The target is an HTH iclR-type domain-containing protein from Kocuria.

Target sequence: MASLANASILMADVEAFHDRVLDSRRRVTASLRAVARFCCSEPAFTAGMLESIGGVPKATAYRTVDELTTVGLIRHERSVKVKGQKVWVVPAVLTALDEFAERAGRRTYGPSE

Starting binder: DEEIEEAIGRILAGEAEVNEGMSRDDAEDEREYVKKLVREYPNNEKVRRKGEELLRKLEEYLS

Predicted complex (target, then binder):
Amino acid sequence: MASLANASILMADVEAFHDRVLDSRRRVTASLRAVARFCCSEPAFTAGMLESIGGVPKATAYRTVDELTTVGLIRHERSVKVKGQKVWVVPAVLTALDEFAERAGRRTYGPSE
Amino acid sequence: DEEIEEAIGRILAGEAEVNEGMSRDDAEDEREYVKKLVREYPNNEKVRRKGEELLRKLEEYLS
Repeated sequence: MASLANASILMADVEAFHDRVLDSRRRVTASLRAVARFCCSEPAFTAGMLESIGGVPKATAYRTVDELTTVGLIRHERSVKVKGQKVWVVPAVLTALDEFAERAGRRTYGPSE
Repeated sequence: DEEIEEAIGRILAGEAEVNEGMSRDDAEDEREYVKKLVREYPNNEKVRRKGEELLRKLEEYLS
């Protein structure tokens, strides 16, 4: 029975990322906490989403996204835009989700898997 | 060119957020960020002018 173990691994991976975000700055502000939580739940996003859903004011959202991009915790996805806005992705969370899906429900049809 | 327009837009957003009320923690971080933007585009008059204007507002706000 691996489903609880799979969920635990996902939770640990996401928590590790969350902690890395909080550790990336000299101090942990309310804005940084909001961005960290948002990135864990929305690993592909625009600044507009961070503002409207995450509740982070526009200038603070842009600044924090730029800072996290600089240290490599999130990445600007240059190949796409959503409603004319730049998209950032959270590779650590996306990878954790992909690995969880692979462990939980591989698309193999047959007794050998 | 796109980078410069983005820098200007970020400075203008900062000015709007200060005018509406910005937490002291966020204002301190914004001050350092705007200094970086101005340094990054030293030959662009608009970035310099708007950036220095916002820096003056932030210094007064934080005083």

All structures here are computed models, and the binding outcomes are predicted from them rather than measured.

## Variant 1

Problem: In the binder's second helix, Asp25 forms a salt bridge with target Arg27, and Tyr33 touches target Arg63 and Asp66. How do D25W and Y33E compare with the reference, for now the starting design?

Solution: The variant is a far poorer predicted binder, with no reliable placement. Trp25 gives up a favorable charge, and Glu33 may repel target Asp66.

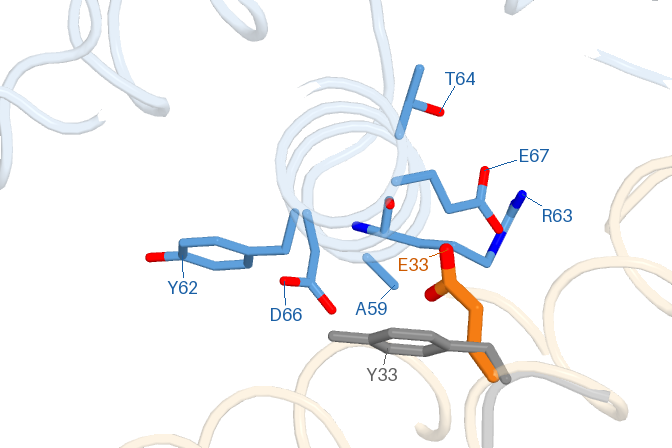
Y33E, overlaid on the reference pose near target Arg63 and Asp66, with the old side chain gray, the new orange and target residues blue. Here and below, any dashes link polar atoms that lie close in one sampled model; the text counts only contacts that most of the models share.

## Variant 2

Problem: Glu17, in the binder's first helix, hydrogen-bonds to target Ala59 and Thr60. What happens with E17K and D25L?

Solution: Predicted binding is much poorer, and the pose is uncertain. Lysine cannot accept hydrogen bonds as glutamate does, and leucine cannot pair with target Arg27; either could matter.

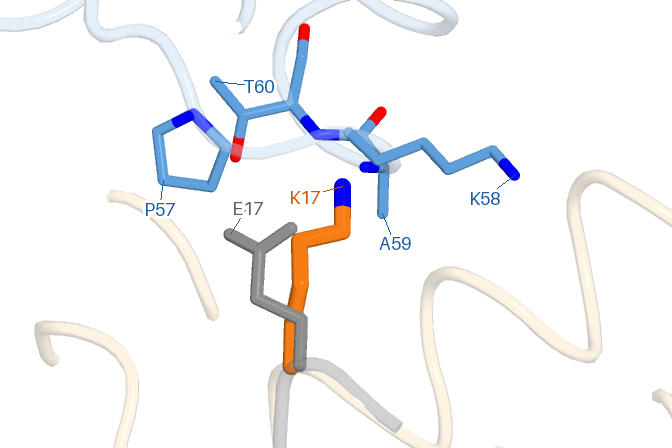
E17K, overlaid on the reference pose near target Ala59 and Thr60.

## Variant 3

Problem: Binder Arg10, in the first helix, touches target Tyr62 and pairs with Asp66, while binder Glu30, in the second, pairs with target Arg63. What do R10F and E30N do?

Solution: They give a better predicted binder, which becomes the reference. Phe10 rests against target Ala59, Tyr62 and Arg63, and Asn30 hydrogen-bonds to Arg63. Broader nonpolar contact may outweigh the lost salt bridges, though neither substitution is tested alone.

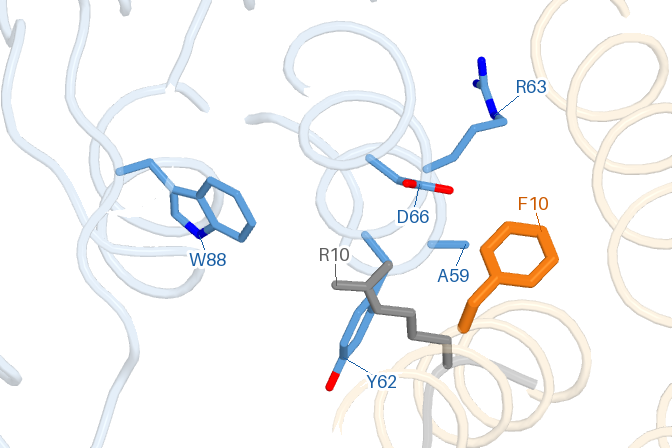
R10F beside target Ala59, Tyr62, Arg63 and Asp66.

## Variant 4

Problem: Binder Phe10 covers target Ala59, Tyr62 and Arg63, and binder Asp25 pairs with target Arg27. How do F10R and D25E fare?

Solution: This is a far poorer predicted binder. Arg10 regains target Asp66 but leaves Ala59 and Arg63, while Glu25 touches Arg27 without a salt bridge. Both losses probably contribute.

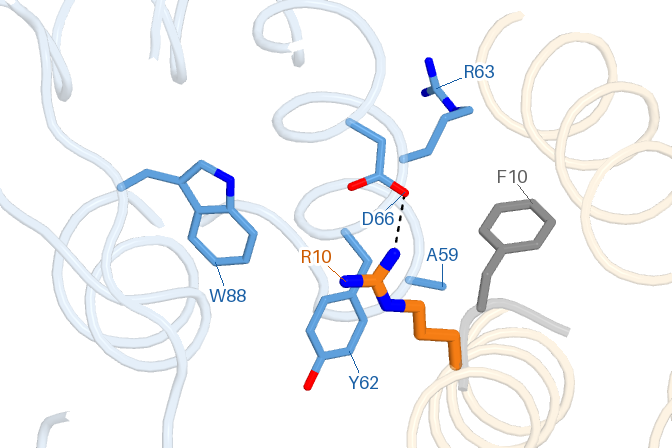
F10R beside target Ala59, Tyr62, Arg63 and Asp66.

## Variant 5

Problem: Ala13, in the binder's first helix, sits against target Lys58 and Ala59, and binder Asn30 bonds to target Arg63. What follows from A13V and N30I?

Solution: The variant is much poorer in predicted binding and finds no dependable pose. Branched valine may crowd a close fit, and isoleucine's side chain cannot hydrogen-bond.

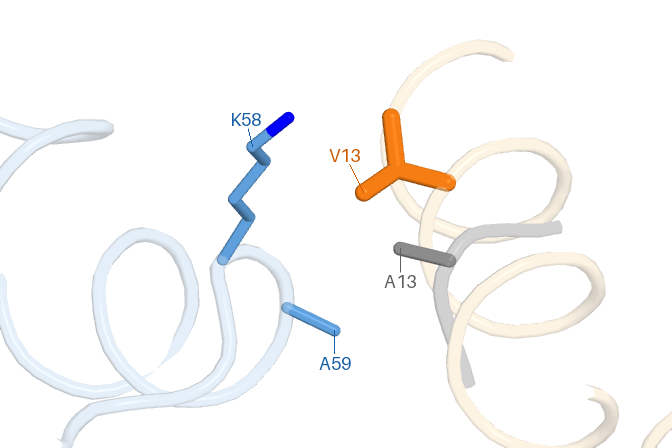
A13V beside target Lys58 and Ala59.

## Variant 6

Problem: Asp29, in the binder's second helix, bridges target Arg27 and Arg63. What comes of D29E together with F10Y, on the ring against target Tyr62?

Solution: A far poorer predicted binder results. Tyr10 loses target Arg63. Glu29 trades its salt bridges for one with target Arg25 and approaches Glu67, so its extra length may misplace the charge.

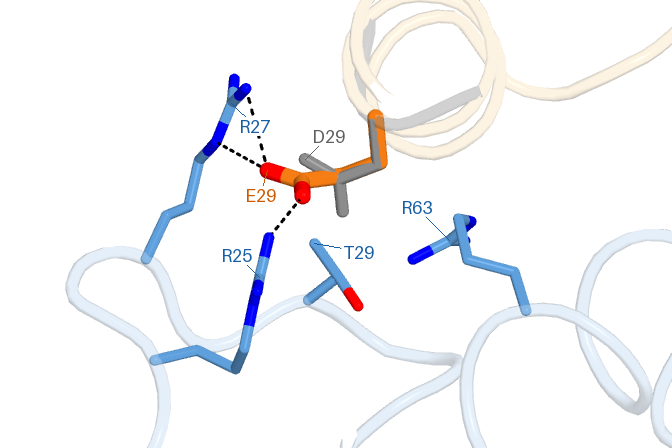
D29E among target Arg25, Arg27 and Arg63.

## Variant 7

Problem: Binder Glu17 bonds to the backbone of target Lys58 and Ala59, and second-helix Lys36 pairs with target Asp66. What about E17D and K36H?

Solution: The variant is a poorer predicted binder. Asp17 keeps only the Ala59 bond, perhaps for lack of reach, and His36 makes no lasting contact.

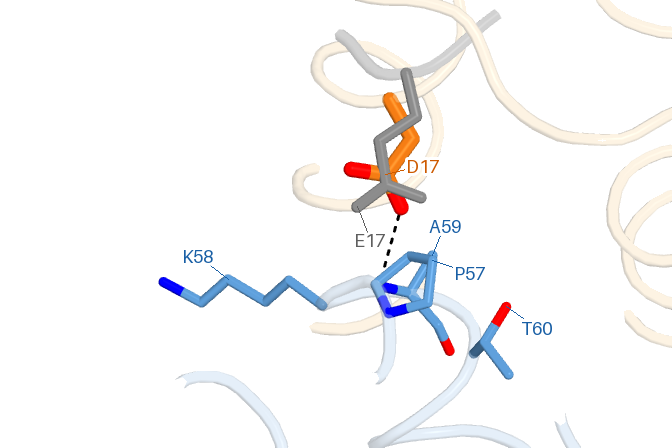
E17D beside target Lys58 and Ala59.

## Variant 8

Problem: In the binder's first helix, Glu2 pairs with target Lys81 and Lys86, and Ala13 touches target Lys58 and Ala59. How do E2D and A13R perform?

Solution: Predicted binding is far poorer. Asp2 retains only Lys81. Arg13 adds target Tyr62, but binder Glu17 loses its bond to Lys58, suggesting that the bulk disturbs the local fit.

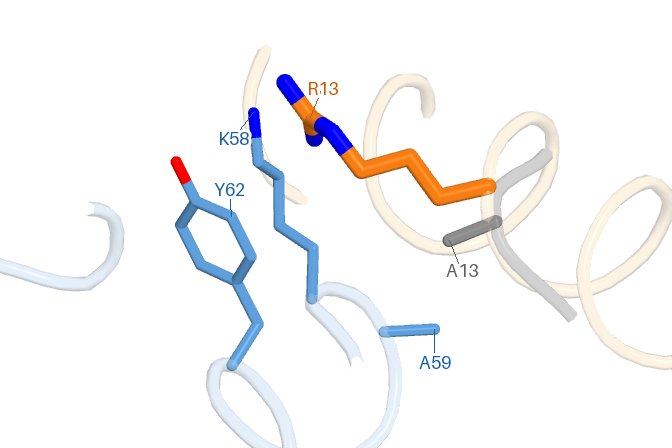
A13R beside target Lys58, Ala59 and Tyr62.

## Variant 9

Problem: In the binder's first helix, Gly9 only grazes target Tyr62, and Glu20 has no stable contact. What is the effect of G9K and E20Q?

Solution: The variant is a better predicted binder and takes over as the reference. Binder Lys9 and Ala13 now lie against target Tyr62, and binder Glu2 gains target Arg78. Lysine may supply both packing and helix stability. Gln20 makes no lasting contact, but its contribution cannot be excluded.

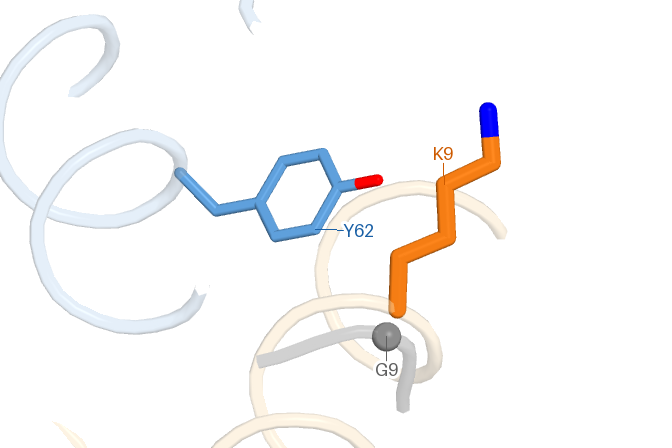
G9K beside target Tyr62.

## Variant 10

Problem: Binder Phe10 spans target Ala59, Tyr62 and Arg63, while binder Asp25 holds target Arg27 and Thr29. What do F10Q and D25E bring?

Solution: They make a much poorer predicted binder. Gln10 touches only Tyr62, and Glu25 merely rests on Arg27, with no salt bridge or backbone bond. Both sites appear sensitive to shape.

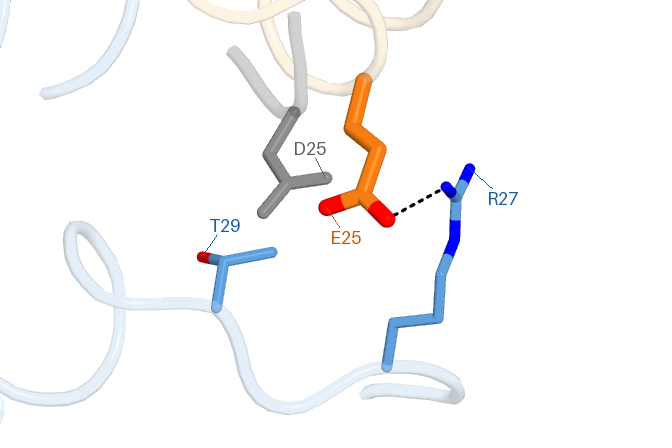
D25E beside target Arg27 and Thr29.

## Variant 11

Problem: Binder Phe10 and Ala13 share target Ala59 and Tyr62. What if F10A and A13L shift the bulk along the helix?

Solution: Predicted binding is far poorer, with no trustworthy pose. Ala10 probably leaves a gap, while Leu13 may not fit.

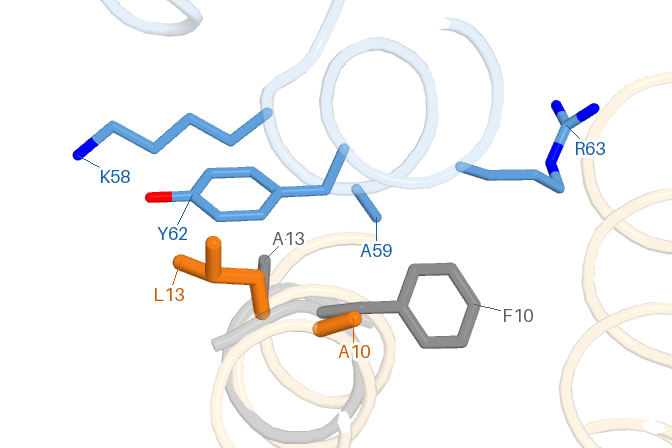
F10A and A13L beside target Lys58, Ala59, Tyr62 and Arg63.

## Variant 12

Problem: Binder Phe10 and Asn30 both contact target Arg63. How do F10L and N30Q compare?

Solution: This variant is a far poorer predicted binder. Gln30 keeps the hydrogen bond, but Leu10 reaches only target Tyr62, which binder Lys9 no longer touches. Hydrophobicity alone seems insufficient at position 10.

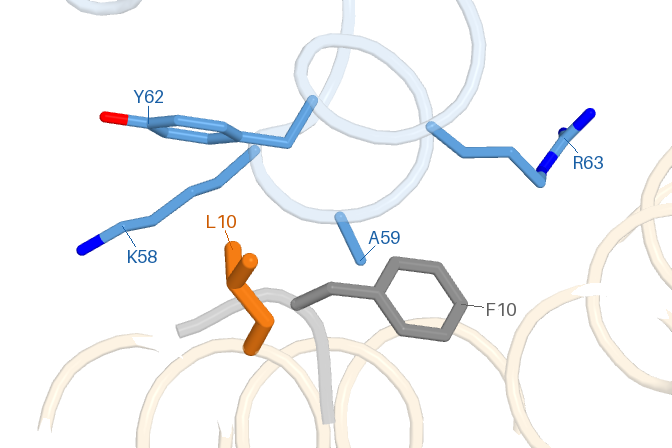
F10L beside target Ala59, Tyr62 and Arg63.

## Variant 13

Problem: Binder Lys9 and Phe10 both lie against target Tyr62. What happens when K9G and F10R restore the starting residues?

Solution: The result is much poorer in predicted binding. Gly9 has no persistent contact and Arg10 touches only Tyr62, which suggests that packing around this tyrosine matters.

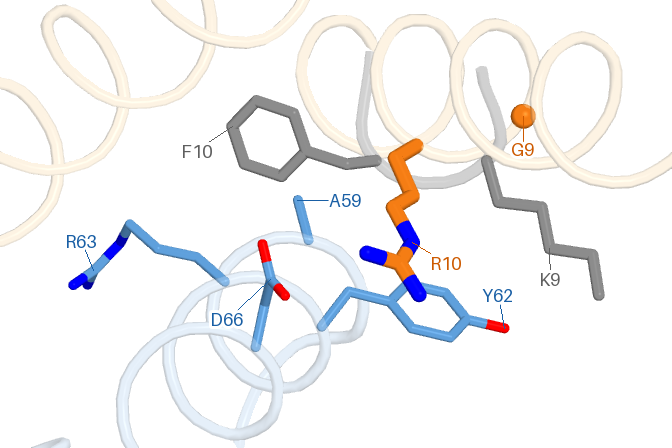
K9G and F10R beside target Ala59, Tyr62 and Arg63.

## Variant 14

Problem: Binder Ala13 nestles against target Lys58, Ala59 and Tyr62, and binder Asp25 pairs with target Arg27. What do A13S and D25S do?

Solution: They yield a far poorer predicted binder whose placement is unclear. Ser25 lacks the charge, and polar Ser13 may suit its snug site badly.

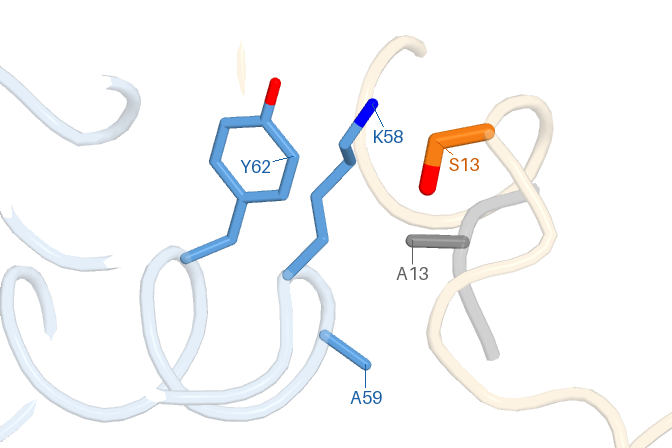
A13S, overlaid on the reference pose near target Lys58, Ala59 and Tyr62.

## Variant 15

Problem: Binder Asp25 and Asp29 both pair with target Arg27, and Asp29 also with Arg63. How do D25K and D29H fare?

Solution: Predicted binding is much poorer, and no convincing pose emerges. Removing both acids and adding a lysine probably spoils the match with these arginines.

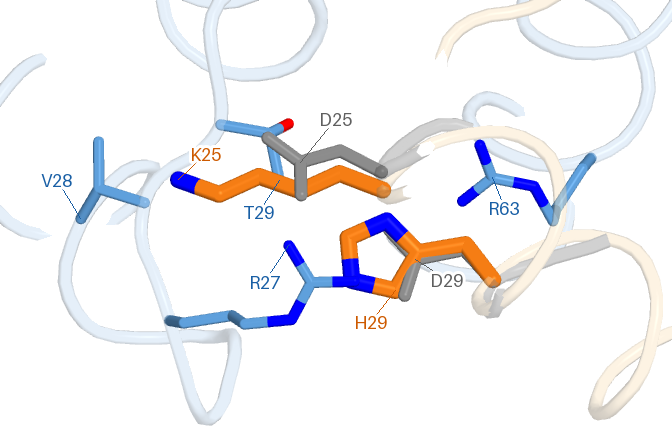
D25K and D29H, overlaid on the reference pose near target Arg27 and Arg63.

## Variant 16

Problem: Second-helix Asp26 of the binder bonds to target Ser31 and Thr60 and pairs with Arg63; binder Glu17 holds the Lys58 and Ala59 backbone. What follows from E17D and D26E?

Solution: The variant is a poorer predicted binder. Asp17 again bonds only to Ala59. Glu26 keeps Ser31 and touches target Pro57 but loses Thr60 and Arg63. Length seems to matter even when charge is preserved.

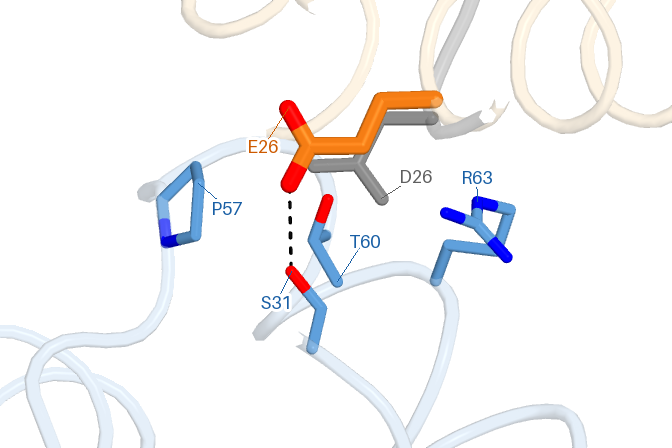
D26E among target Ser31, Pro57, Thr60 and Arg63.

## Variant 17

Problem: Binder Ala13 sits close to target Ala59, and binder Asp29 links target Arg27 and Arg63. What comes of A13Q and D29F?

Solution: A far poorer predicted binder results, without a settled pose. Glutamine may be too large, and phenylalanine cannot form salt bridges.

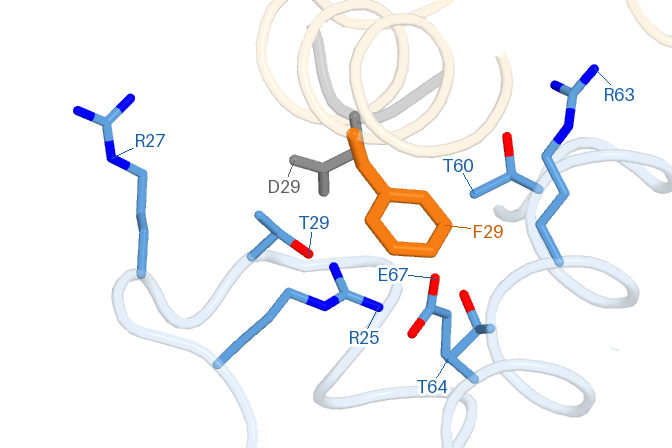
D29F near target Arg27 and Arg63.

## Variant 18

Problem: Binder Glu2 pairs with target Arg78 and Lys81, and binder Tyr33 lies on target Arg63 and hydrogen-bonds to Asp66. How do E2Y and Y33L perform?

Solution: The variant is far poorer in predicted binding, and its position is uncertain. Tyr2 lacks the negative charge and Leu33 the ring and hydroxyl; either loss could be responsible.

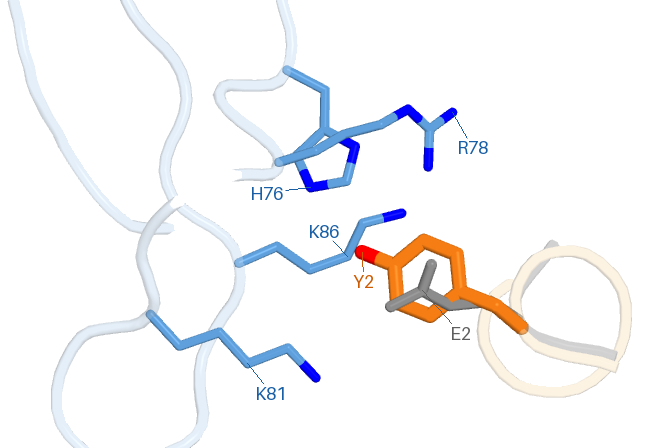
E2Y, overlaid on the reference pose near target Arg78, Lys81 and Lys86.

## The final design

Variant 9 is the best overall, carrying R10F, E30N, G9K and E20Q. It is a far better predicted binder than the start, with a confidently modeled interface.

Final binder: DEEIEEAIKFILAGEAEVNQGMSRDDAEDNREYVKKLVREYPNNEKVRRKGEELLRKLEEYLS

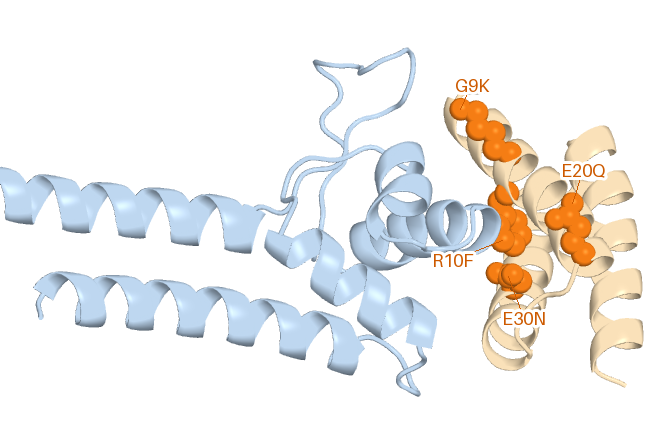
The final complex, with the target pale blue, the binder pale orange and side chains that differ from the start as orange spheres.

## What the predictions favor

Because substitutions come in pairs, each preference is an inference. On the binder's first helix, the predictions favor Phe10 across target Ala59, Tyr62 and Arg63, Lys9 against Tyr62, and a small, nonpolar Ala13. They also favor glutamate at binder position 17, reaching the backbone of target Lys58 and Ala59, and at position 2, facing target Arg78 and Lys81.

On the second helix, they favor short acids at binder positions 25, 26 and 29 for target Arg27 and Arg63, a hydrogen-bonding Asn30 for Arg63, and Tyr33 for Arg63 and Asp66.

The changes to avoid are replacing binder Phe10 or Tyr33, enlarging Ala13, removing the interface acids, and exchanging aspartate and glutamate as though they were equivalent.